Designing a minibinder against an HTH MarR-type domain-containing protein

The target is an HTH MarR-type domain-containing protein from an Ignavibacteriota bacterium.

Target sequence: MNTPTSKQQAKNVAELTCKLARACVKKETSFASLFNLTPTELRCLRMFSKKTTVSIKEMINELEISAGRVTHILTSLEDKKYITKRVDKKDKRNHLVDLTSESKVFIDELTEKHIELNQNILNKITSDERKLITKVLTRLIDELEQWNKLNKEKLTK

Starting binder sequence: DIEELLKLLKEAIKKDDIDAIVEILRAAPKAKDNEEGIRIFFKIMRIILKNMSSESFIKVIKKFRKDQ

Structure prediction before any mutation:
């Protein structure tokens, strides 16, 4: 009987996890490019799906990128007329980002289409399989994030 | 003529004419050209988002990237 060993399972899961990540990036890049956006610009804009205003501090934390990269992205999005920047009247050290009136409706529609695209990808996967995938991926993601926190200094060198 | 372009786009979507849709998208102004071009860009993108099935949308994405 040729049953996979624990070592073989670990290798296969690691390879599949990396393959899934690459496939997701390729999908997001393809989607974003149609709208003249990078994947990170798209992620930034999707932060506005339930908000009218987002702080730069929120963007840095949510996107997990440097302040310099956020500034670059915001300059690009401002040039494309998606957003405007302002200083918070209540705390002048706080910089706020607003969607333009033109982009608000567009971003809502974009977000909805993005959800529809992801639903379409899942159409050939049964409801029971979707539940199992959700459970297993959530567990795996939690373990990987915990590992990254415990090994932060070793990984950031 | 923007109204004629939008009409052609809606007709191409109704016919599921992927090649025509991609042609229109490539001819369209990019978001950062100028203010008028940006507004036309948003109008075109909103028509795509509201009227195209996910299956047709995927075909457009693939062809749009391939022809770049």
């Amino acid at each position: 009987m040729n049953t996979p060993t624990s070592k073989q399972q670990a290798k296969n899961v690691a390879e599949l996890t990396c393959k899934l990540a690459r496939a997701c990036v390729k999908k997001e890049t393809s989607f974003a490019s149609l709208f003249n956006l990078t994947p990170t610009e798209l992620r930034c804009l999707r932060m506005f799906s339930k908000k009218t205003t987002v702080s730069i501090k929120e963007m840095i934390n949510e996107l997990e990128i440097s302040a310099g990269r956020v500034t670059h992205i915001l300059t690009s999005l401002e040039d494309k007329k998606y957003i405007t920047k302002r200083v918070d009247k209540k705390d002048k050290r706080n910089h706020l980002v607003d969607l333009t009136s033109e982009s608000k409706v567009f971003i809502d529609e974009l977000t909805e289409k993005h959800i529809e695209l992801n639903q379409n990808i899942l159409n050939k996967i049964t409801s029971d399989e979707r539940k199992l995938i959700t459970k297993v991926l959530t567990r795996l993601i939690d373990e990987l994030e915990q590992w990254n926190k415990l090994n932060k200094e070793k990984l950031t060198k | 003529d923007i109204e004629e372009l939008l009409k052609l786009l809606k007709e191409a979507i109704k016919k599921d004419d992927i090649d025509a849709i991609v042609e229109i998208l490539r001819a369209a102004p990019k978001a950062k050209d100028n203010e008028e071009g940006i507004r036309i860009f948003f109008k075109i993108m909103r028509i795509i988002l509201k009227n195209m099935s996910s299956e047709s949308f995927i075909k457009v994405i693939k062809k749009f990237r391939k022809d770049q």

Nothing here has been measured in an assay: all structures and effects on binding are a model's predictions.

1. With the starting binder as the template, what do E35T and F64I do together? Predicted binding is essentially unchanged, and the template stays. In binder helix 3, Thr35 gives up the salt bridge from Glu35 to target Lys81. In helix 4, Ile64 only grazes target Leu34, against which Phe64 rests. Neither original contact appears essential.

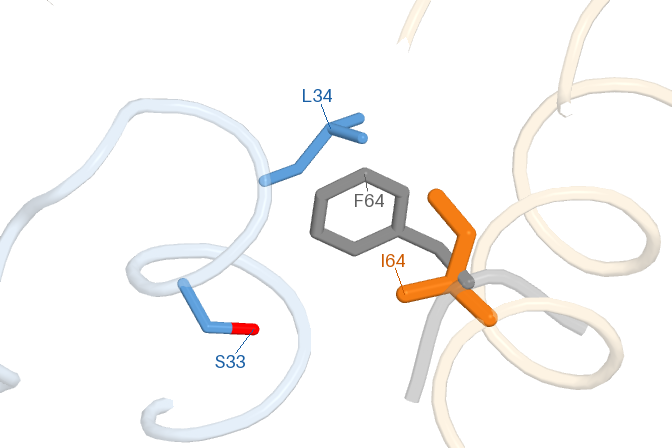
F64I beside target Ser33 and Leu34, with the old side chain in gray, the new one in orange and target residues in blue. These views use one predicted model apiece and draw its polar contacts as dashes; only those that persist from model to model count as bonds in the text.

2. How does a mutant with I38D and F41V, both in helix 3, fare? Predicted affinity is lower. Asp38 still lies against target Lys81, but Val41 loses the contacts that Phe41 makes with target Phe35 and Asn36. Valine is probably too short to replace the ring, although the new charge at position 38 may also contribute.

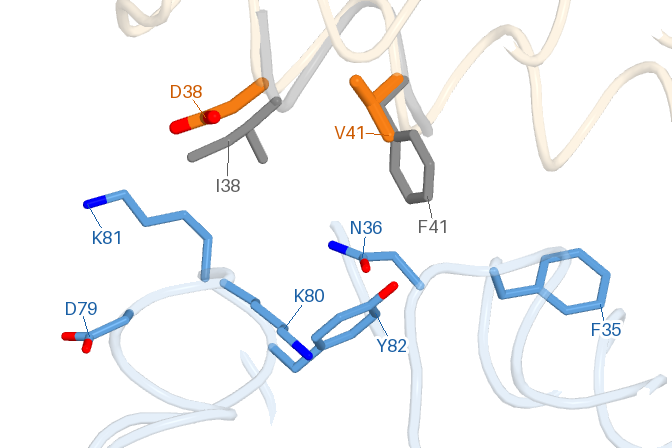
I38D and F41V with target Phe35, Asn36, Lys81 and Tyr82.

3. What follows from S54V in helix 4? Predicted binding is improved, and this mutant becomes the template. Ser54 hardly reaches target Lys113 and Glu116, whereas Val54 settles against Glu116 and Asn120, and binder Val60 gains contact with target Leu34. The branched, nonpolar side chain likely covers surface that serine leaves open, since even polar residues offer carbon atoms for packing.

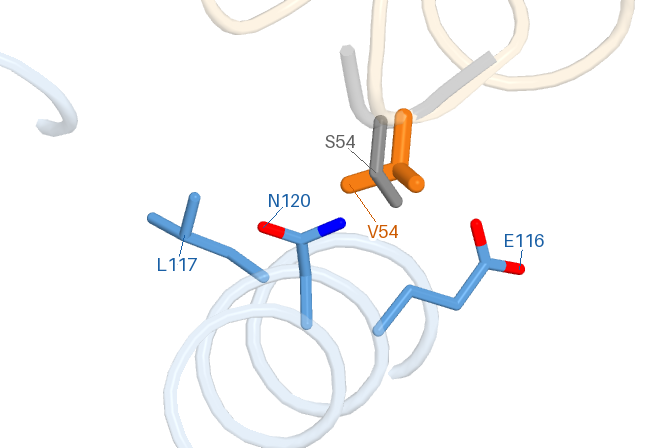
S54V with target Glu116, Leu117 and Asn120.

4. What happens when F42D puts an acid in helix 3? The substitution is predicted to weaken binding. Phe42 nestles among target Tyr82, Glu102 and Phe106, while Asp42 holds no lasting contact. A short carboxylate seems a poor partner for the aromatic rings and may be repelled by Glu102.

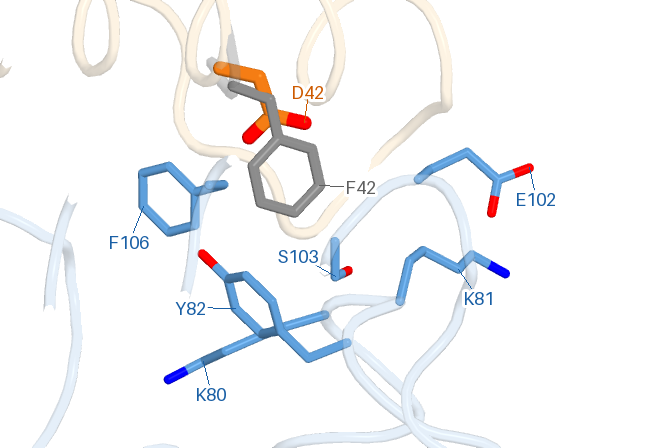
F42D with target Tyr82, Glu102 and Phe106.

5. And what about F42Y at the same position? Predicted affinity is about the same, so Phe42 stays. Tyr42 keeps the contact with target Tyr82 and forms a hydrogen bond to the backbone of target Lys80, but no longer packs against Glu102 or Phe106. The polar gain may offset the lost packing.

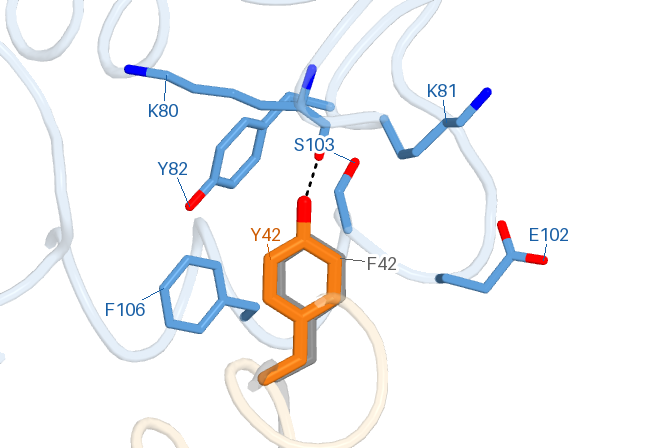
F42Y with target Lys80, Tyr82, Glu102 and Phe106.

6. What is the effect of K32R, in the loop before helix 3? Predicted binding is effectively unchanged, and the substitution is not kept. Lysine and arginine alike only skim target Asp79, so exchanging these positive side chains probably alters little at the interface.

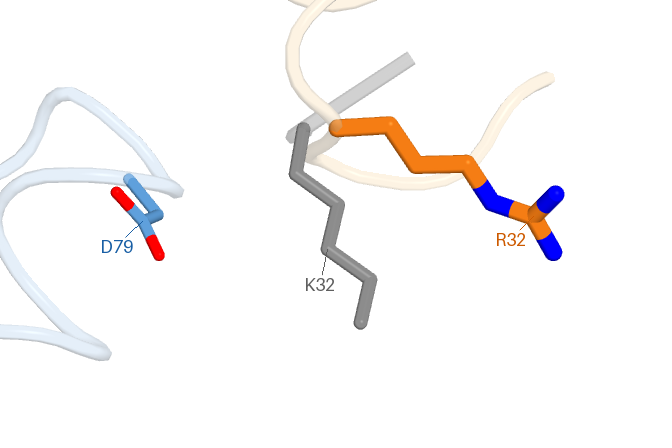
K32R with target Asp79.

7. How does F64Y in helix 4 compare with the template? Predicted affinity is similar, and Phe64 remains. Either ring rests on target Leu34, and the added hydroxyl finds no new partner. Together with the first mutant, this suggests a tolerant position.

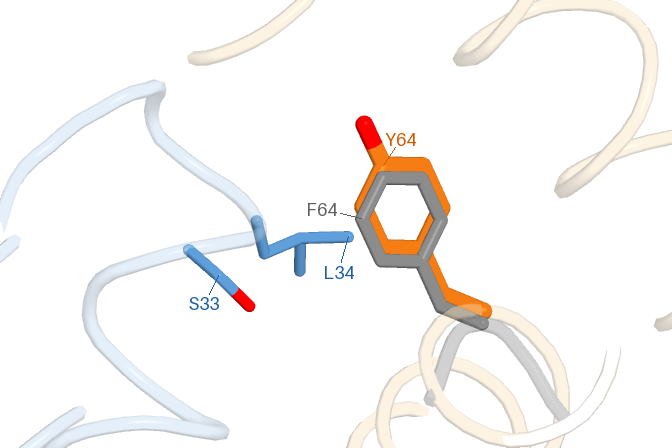
F64Y with target Ser33 and Leu34.

8. What comes of pairing F41P in helix 3 with V54Y in helix 4? The modelled interface deteriorates. Pro41 loses the contacts with target Phe35 and Asn36. Tyr54 meets target Leu117 and Asn120 instead of Glu116 and Asn120, and binder Ile58 parts from Leu117, although binder Phe42 and Phe64 pick up target Ser103 and Ser33, respectively. Proline removes a ring and tends to distort helices, making it a plausible cause, but the substitutions cannot be separated here.

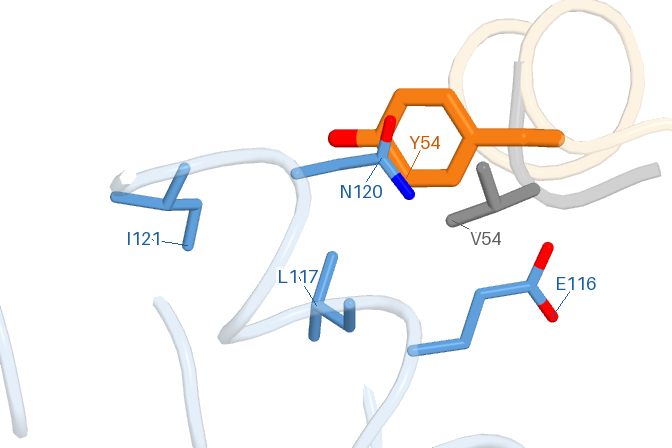
V54Y with target Glu116, Leu117, Asn120 and Ile121.

9. What do E35Q in helix 3 and M52E in the following loop do? Predicted binding is greatly reduced. Glu35 has no stable contact in this template, and Gln35 merely brushes target Glu102. Residue 52 keeps its backbone hydrogen bond to target Lys113, while binder Val60 loses target Leu34. These small shifts do not explain so large a drop; perhaps Met52 supports the binder's own fold.

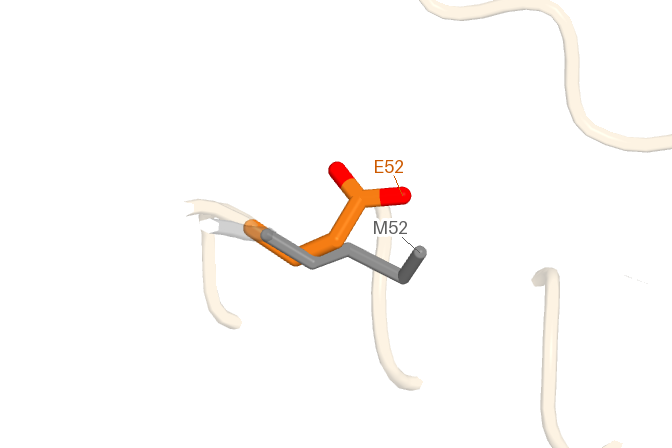
M52E, with no target residue near enough to be drawn.

10. How does the binder respond to K50R at the end of helix 3 together with M52Y? Predicted affinity is much lower. Arg50 turns simple contact with target Glu109 into a salt bridge, but binder Arg46 loses its own bridge there, and binder Phe41 leaves target Phe35. Tyr52 retains the backbone bond to target Lys113, and new contacts elsewhere with target Ser103 and Lys113 do not compensate. Competition for Glu109 or a bulky ring in the loop could be responsible.

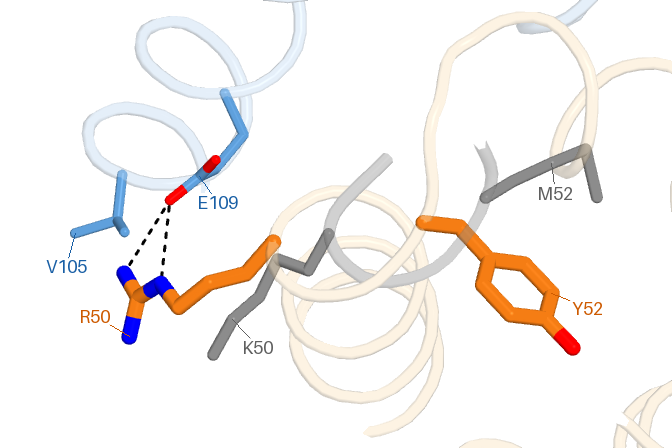
K50R and M52Y with target Val105 and Glu109.

11. What does A31G in helix 2 do? Predicted binding stays about level, and the template is retained. Ala31 lightly touches target Asn36 and Lys80, and Gly31 only Lys80. Backbone hydrogen bonds appear from binder Lys30 to target Asn36 and from binder Leu49 to target Lys113, but glycine's flexibility may cancel any benefit.

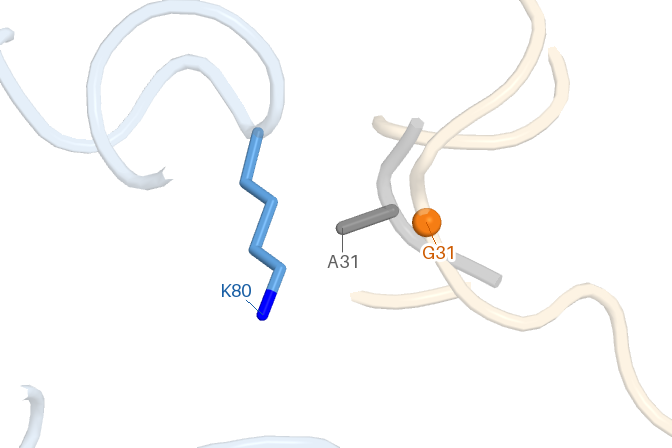
A31G with target Lys80.

12. What results from F41Q and R46K, both in helix 3? The pair is predicted to impair binding. Gln41 only grazes target Phe35, Asn36 and Tyr82. Lys46 scarcely reaches target Glu109, giving up arginine's salt bridge and its packing against Val105 and Phe106. Binder Lys50 now bridges to Glu109 and binder Phe42 reaches target Ser103, but the lost packing apparently matters more.

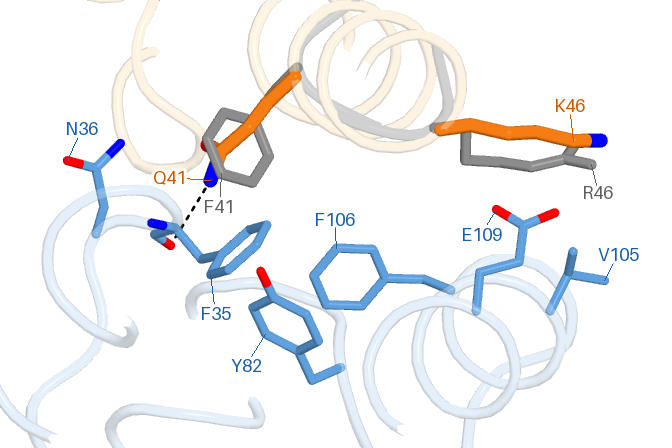
F41Q and R46K with target Phe35, Asn36, Val105, Phe106 and Glu109.

13. How does the loop substitution M52L fare alone? Predicted binding is virtually unchanged, so Met52 stays. The hydrogen bond to target Lys113 uses the binder's backbone and persists, as it does with glutamate and tyrosine. A flexible or aliphatic nonpolar side chain may suit this loop, though those other mutants each carry a second substitution.

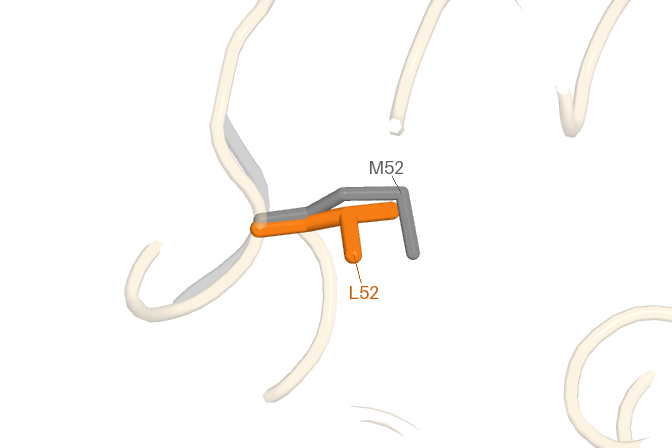
M52L, with no target residue within drawing range.

14. What happens with I38W and L49N in helix 3? The modelled interface deteriorates sharply, and the binder can no longer be placed reliably. In the template, Ile38 lies against target Lys81, and Leu49 sits among target Phe35, Phe106, Glu109, Leu110 and Lys113. Polar asparagine probably suits that largely hydrophobic pocket poorly, though tryptophan's bulk could also interfere.

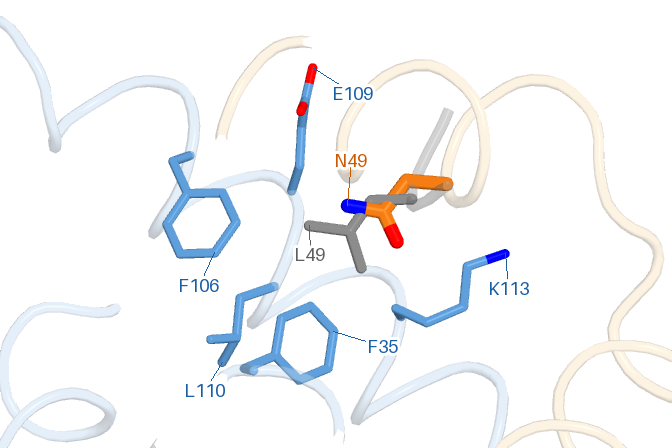
L49N with target Phe35, Phe106, Glu109, Leu110 and Lys113.

15. What does L49Y do by itself? It is predicted to weaken binding severely. Leucine's contacts around target Phe35, Phe106 and Leu110 give way to an uncertain binding arrangement. This mutant isolates position 49 and suggests that the pocket cannot accommodate a larger ring with a polar tip.

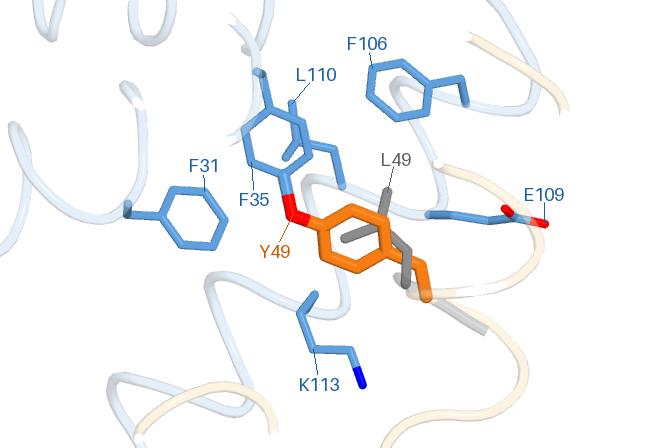
L49Y with target Phe31, Phe35, Phe106 and Leu110.

16. How do K32A in the loop and R46I in helix 3 act together? Predicted affinity is higher, and both enter the template. Ala32 drops a marginal contact with target Asp79. Ile46 forgoes the salt bridge to target Glu109 but still covers Val105 and Phe106. Binder Pro29, Phe42 and Phe64 gain target Asn36, Ser103 and Ser33, respectively, while binder Val60 loses target Leu34. Isoleucine plausibly matches its nonpolar patch better than arginine does, but neither substitution is tested alone.

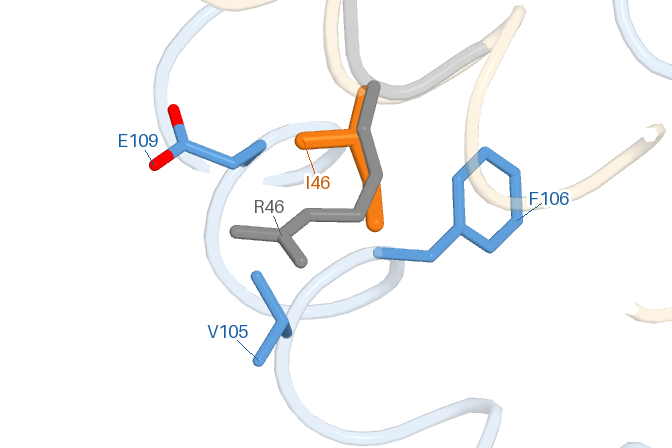
R46I with target Val105, Phe106 and Glu109.

17. On this template, what comes of L49Y combined with R65N in helix 4? Predicted binding is strongly reduced. The binder has no dependable placement, so neither the pocket contacts of Leu49 nor the hydrogen bond from Arg65 to target Ser30 has a clear replacement. Given its earlier effect alone, L49Y is probably enough to account for this, leaving the role of R65N unknown.

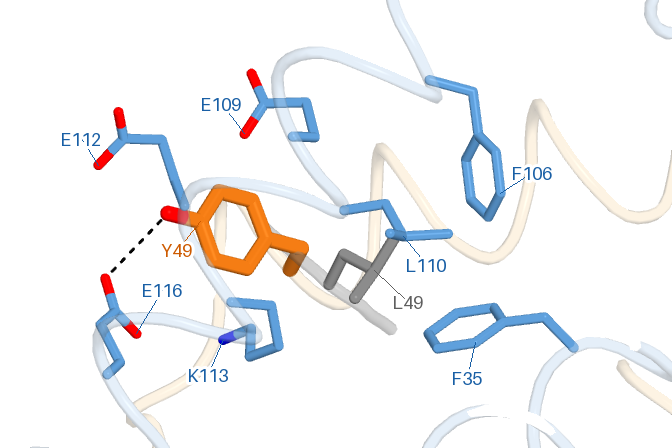
L49Y with target Phe35, Phe106, Leu110 and Lys113.

18. What do P29Q in helix 2 and V54I in helix 4 do? They are predicted to strengthen binding, and both are kept. Where Pro29 rests on target Asn36, Gln29 hydrogen-bonds to the backbone of target Ser33 and Leu34. Val54 contacts only target Glu116 in this template, while the larger Ile54 also reaches Leu117 and Asn120. Binder Leu25, Phe41 and Phe42 gain target Leu34, Asn36 and Lys81, respectively. The new hydrogen bonding, the fuller packing or both may explain the gain.

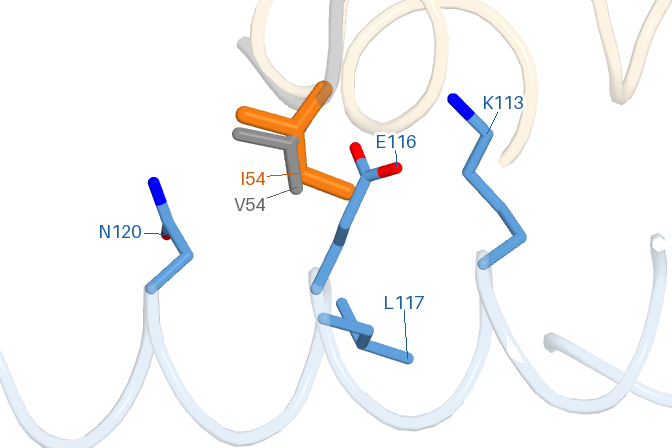
V54I with target Lys113, Glu116, Leu117 and Asn120.

This last mutant is the best design overall. It carries P29Q, K32A, R46I and S54I relative to the start, with much improved predicted binding and a confidently modelled interface.

Final binder sequence: DIEELLKLLKEAIKKDDIDAIVEILRAAQKAADNEEGIRIFFKIMIIILKNMSIESFIKVIKKFRKDQ

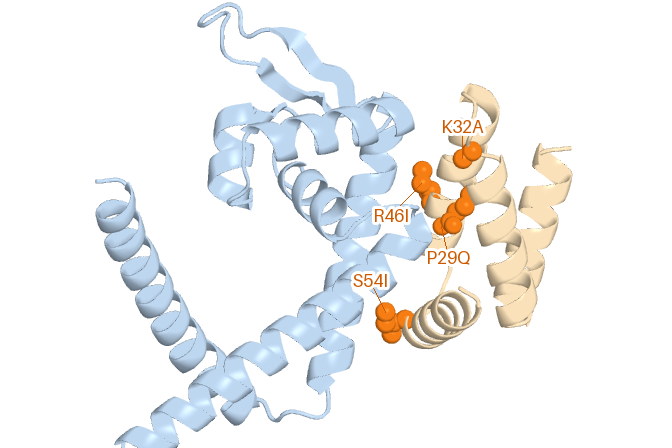
The final complex, with the target in pale blue, the binder in pale orange and side chains that differ from the start as orange spheres.

For this target, the predictions favor a mostly hydrophobic face on binder helices 3 and 4. Leucine at position 49 fits the pocket around target Phe35, Phe106 and Leu110. Phenylalanine is favored at 41, beside target Phe35 and Asn36, and phenylalanine or tyrosine at 42, beside target Tyr82. Binder Met45, Phe57, Ile58 and Ile61 also line the interface, though no mutant tests them.

Around this core, the predictions favor a branched nonpolar residue at binder position 54, facing target Glu116, Leu117 and Asn120. Isoleucine at 46 and a hydrogen-bonding glutamine at 29 are also favored, on evidence from paired substitutions only. Methionine or leucine serves at 52, and positions 31, 32 and 64 tolerate the changes tried. The predictions argue against aspartate at 42 and tyrosine at 49 and, less certainly, against asparagine at 49, removing the ring at 41, and glutamate or tyrosine at 52.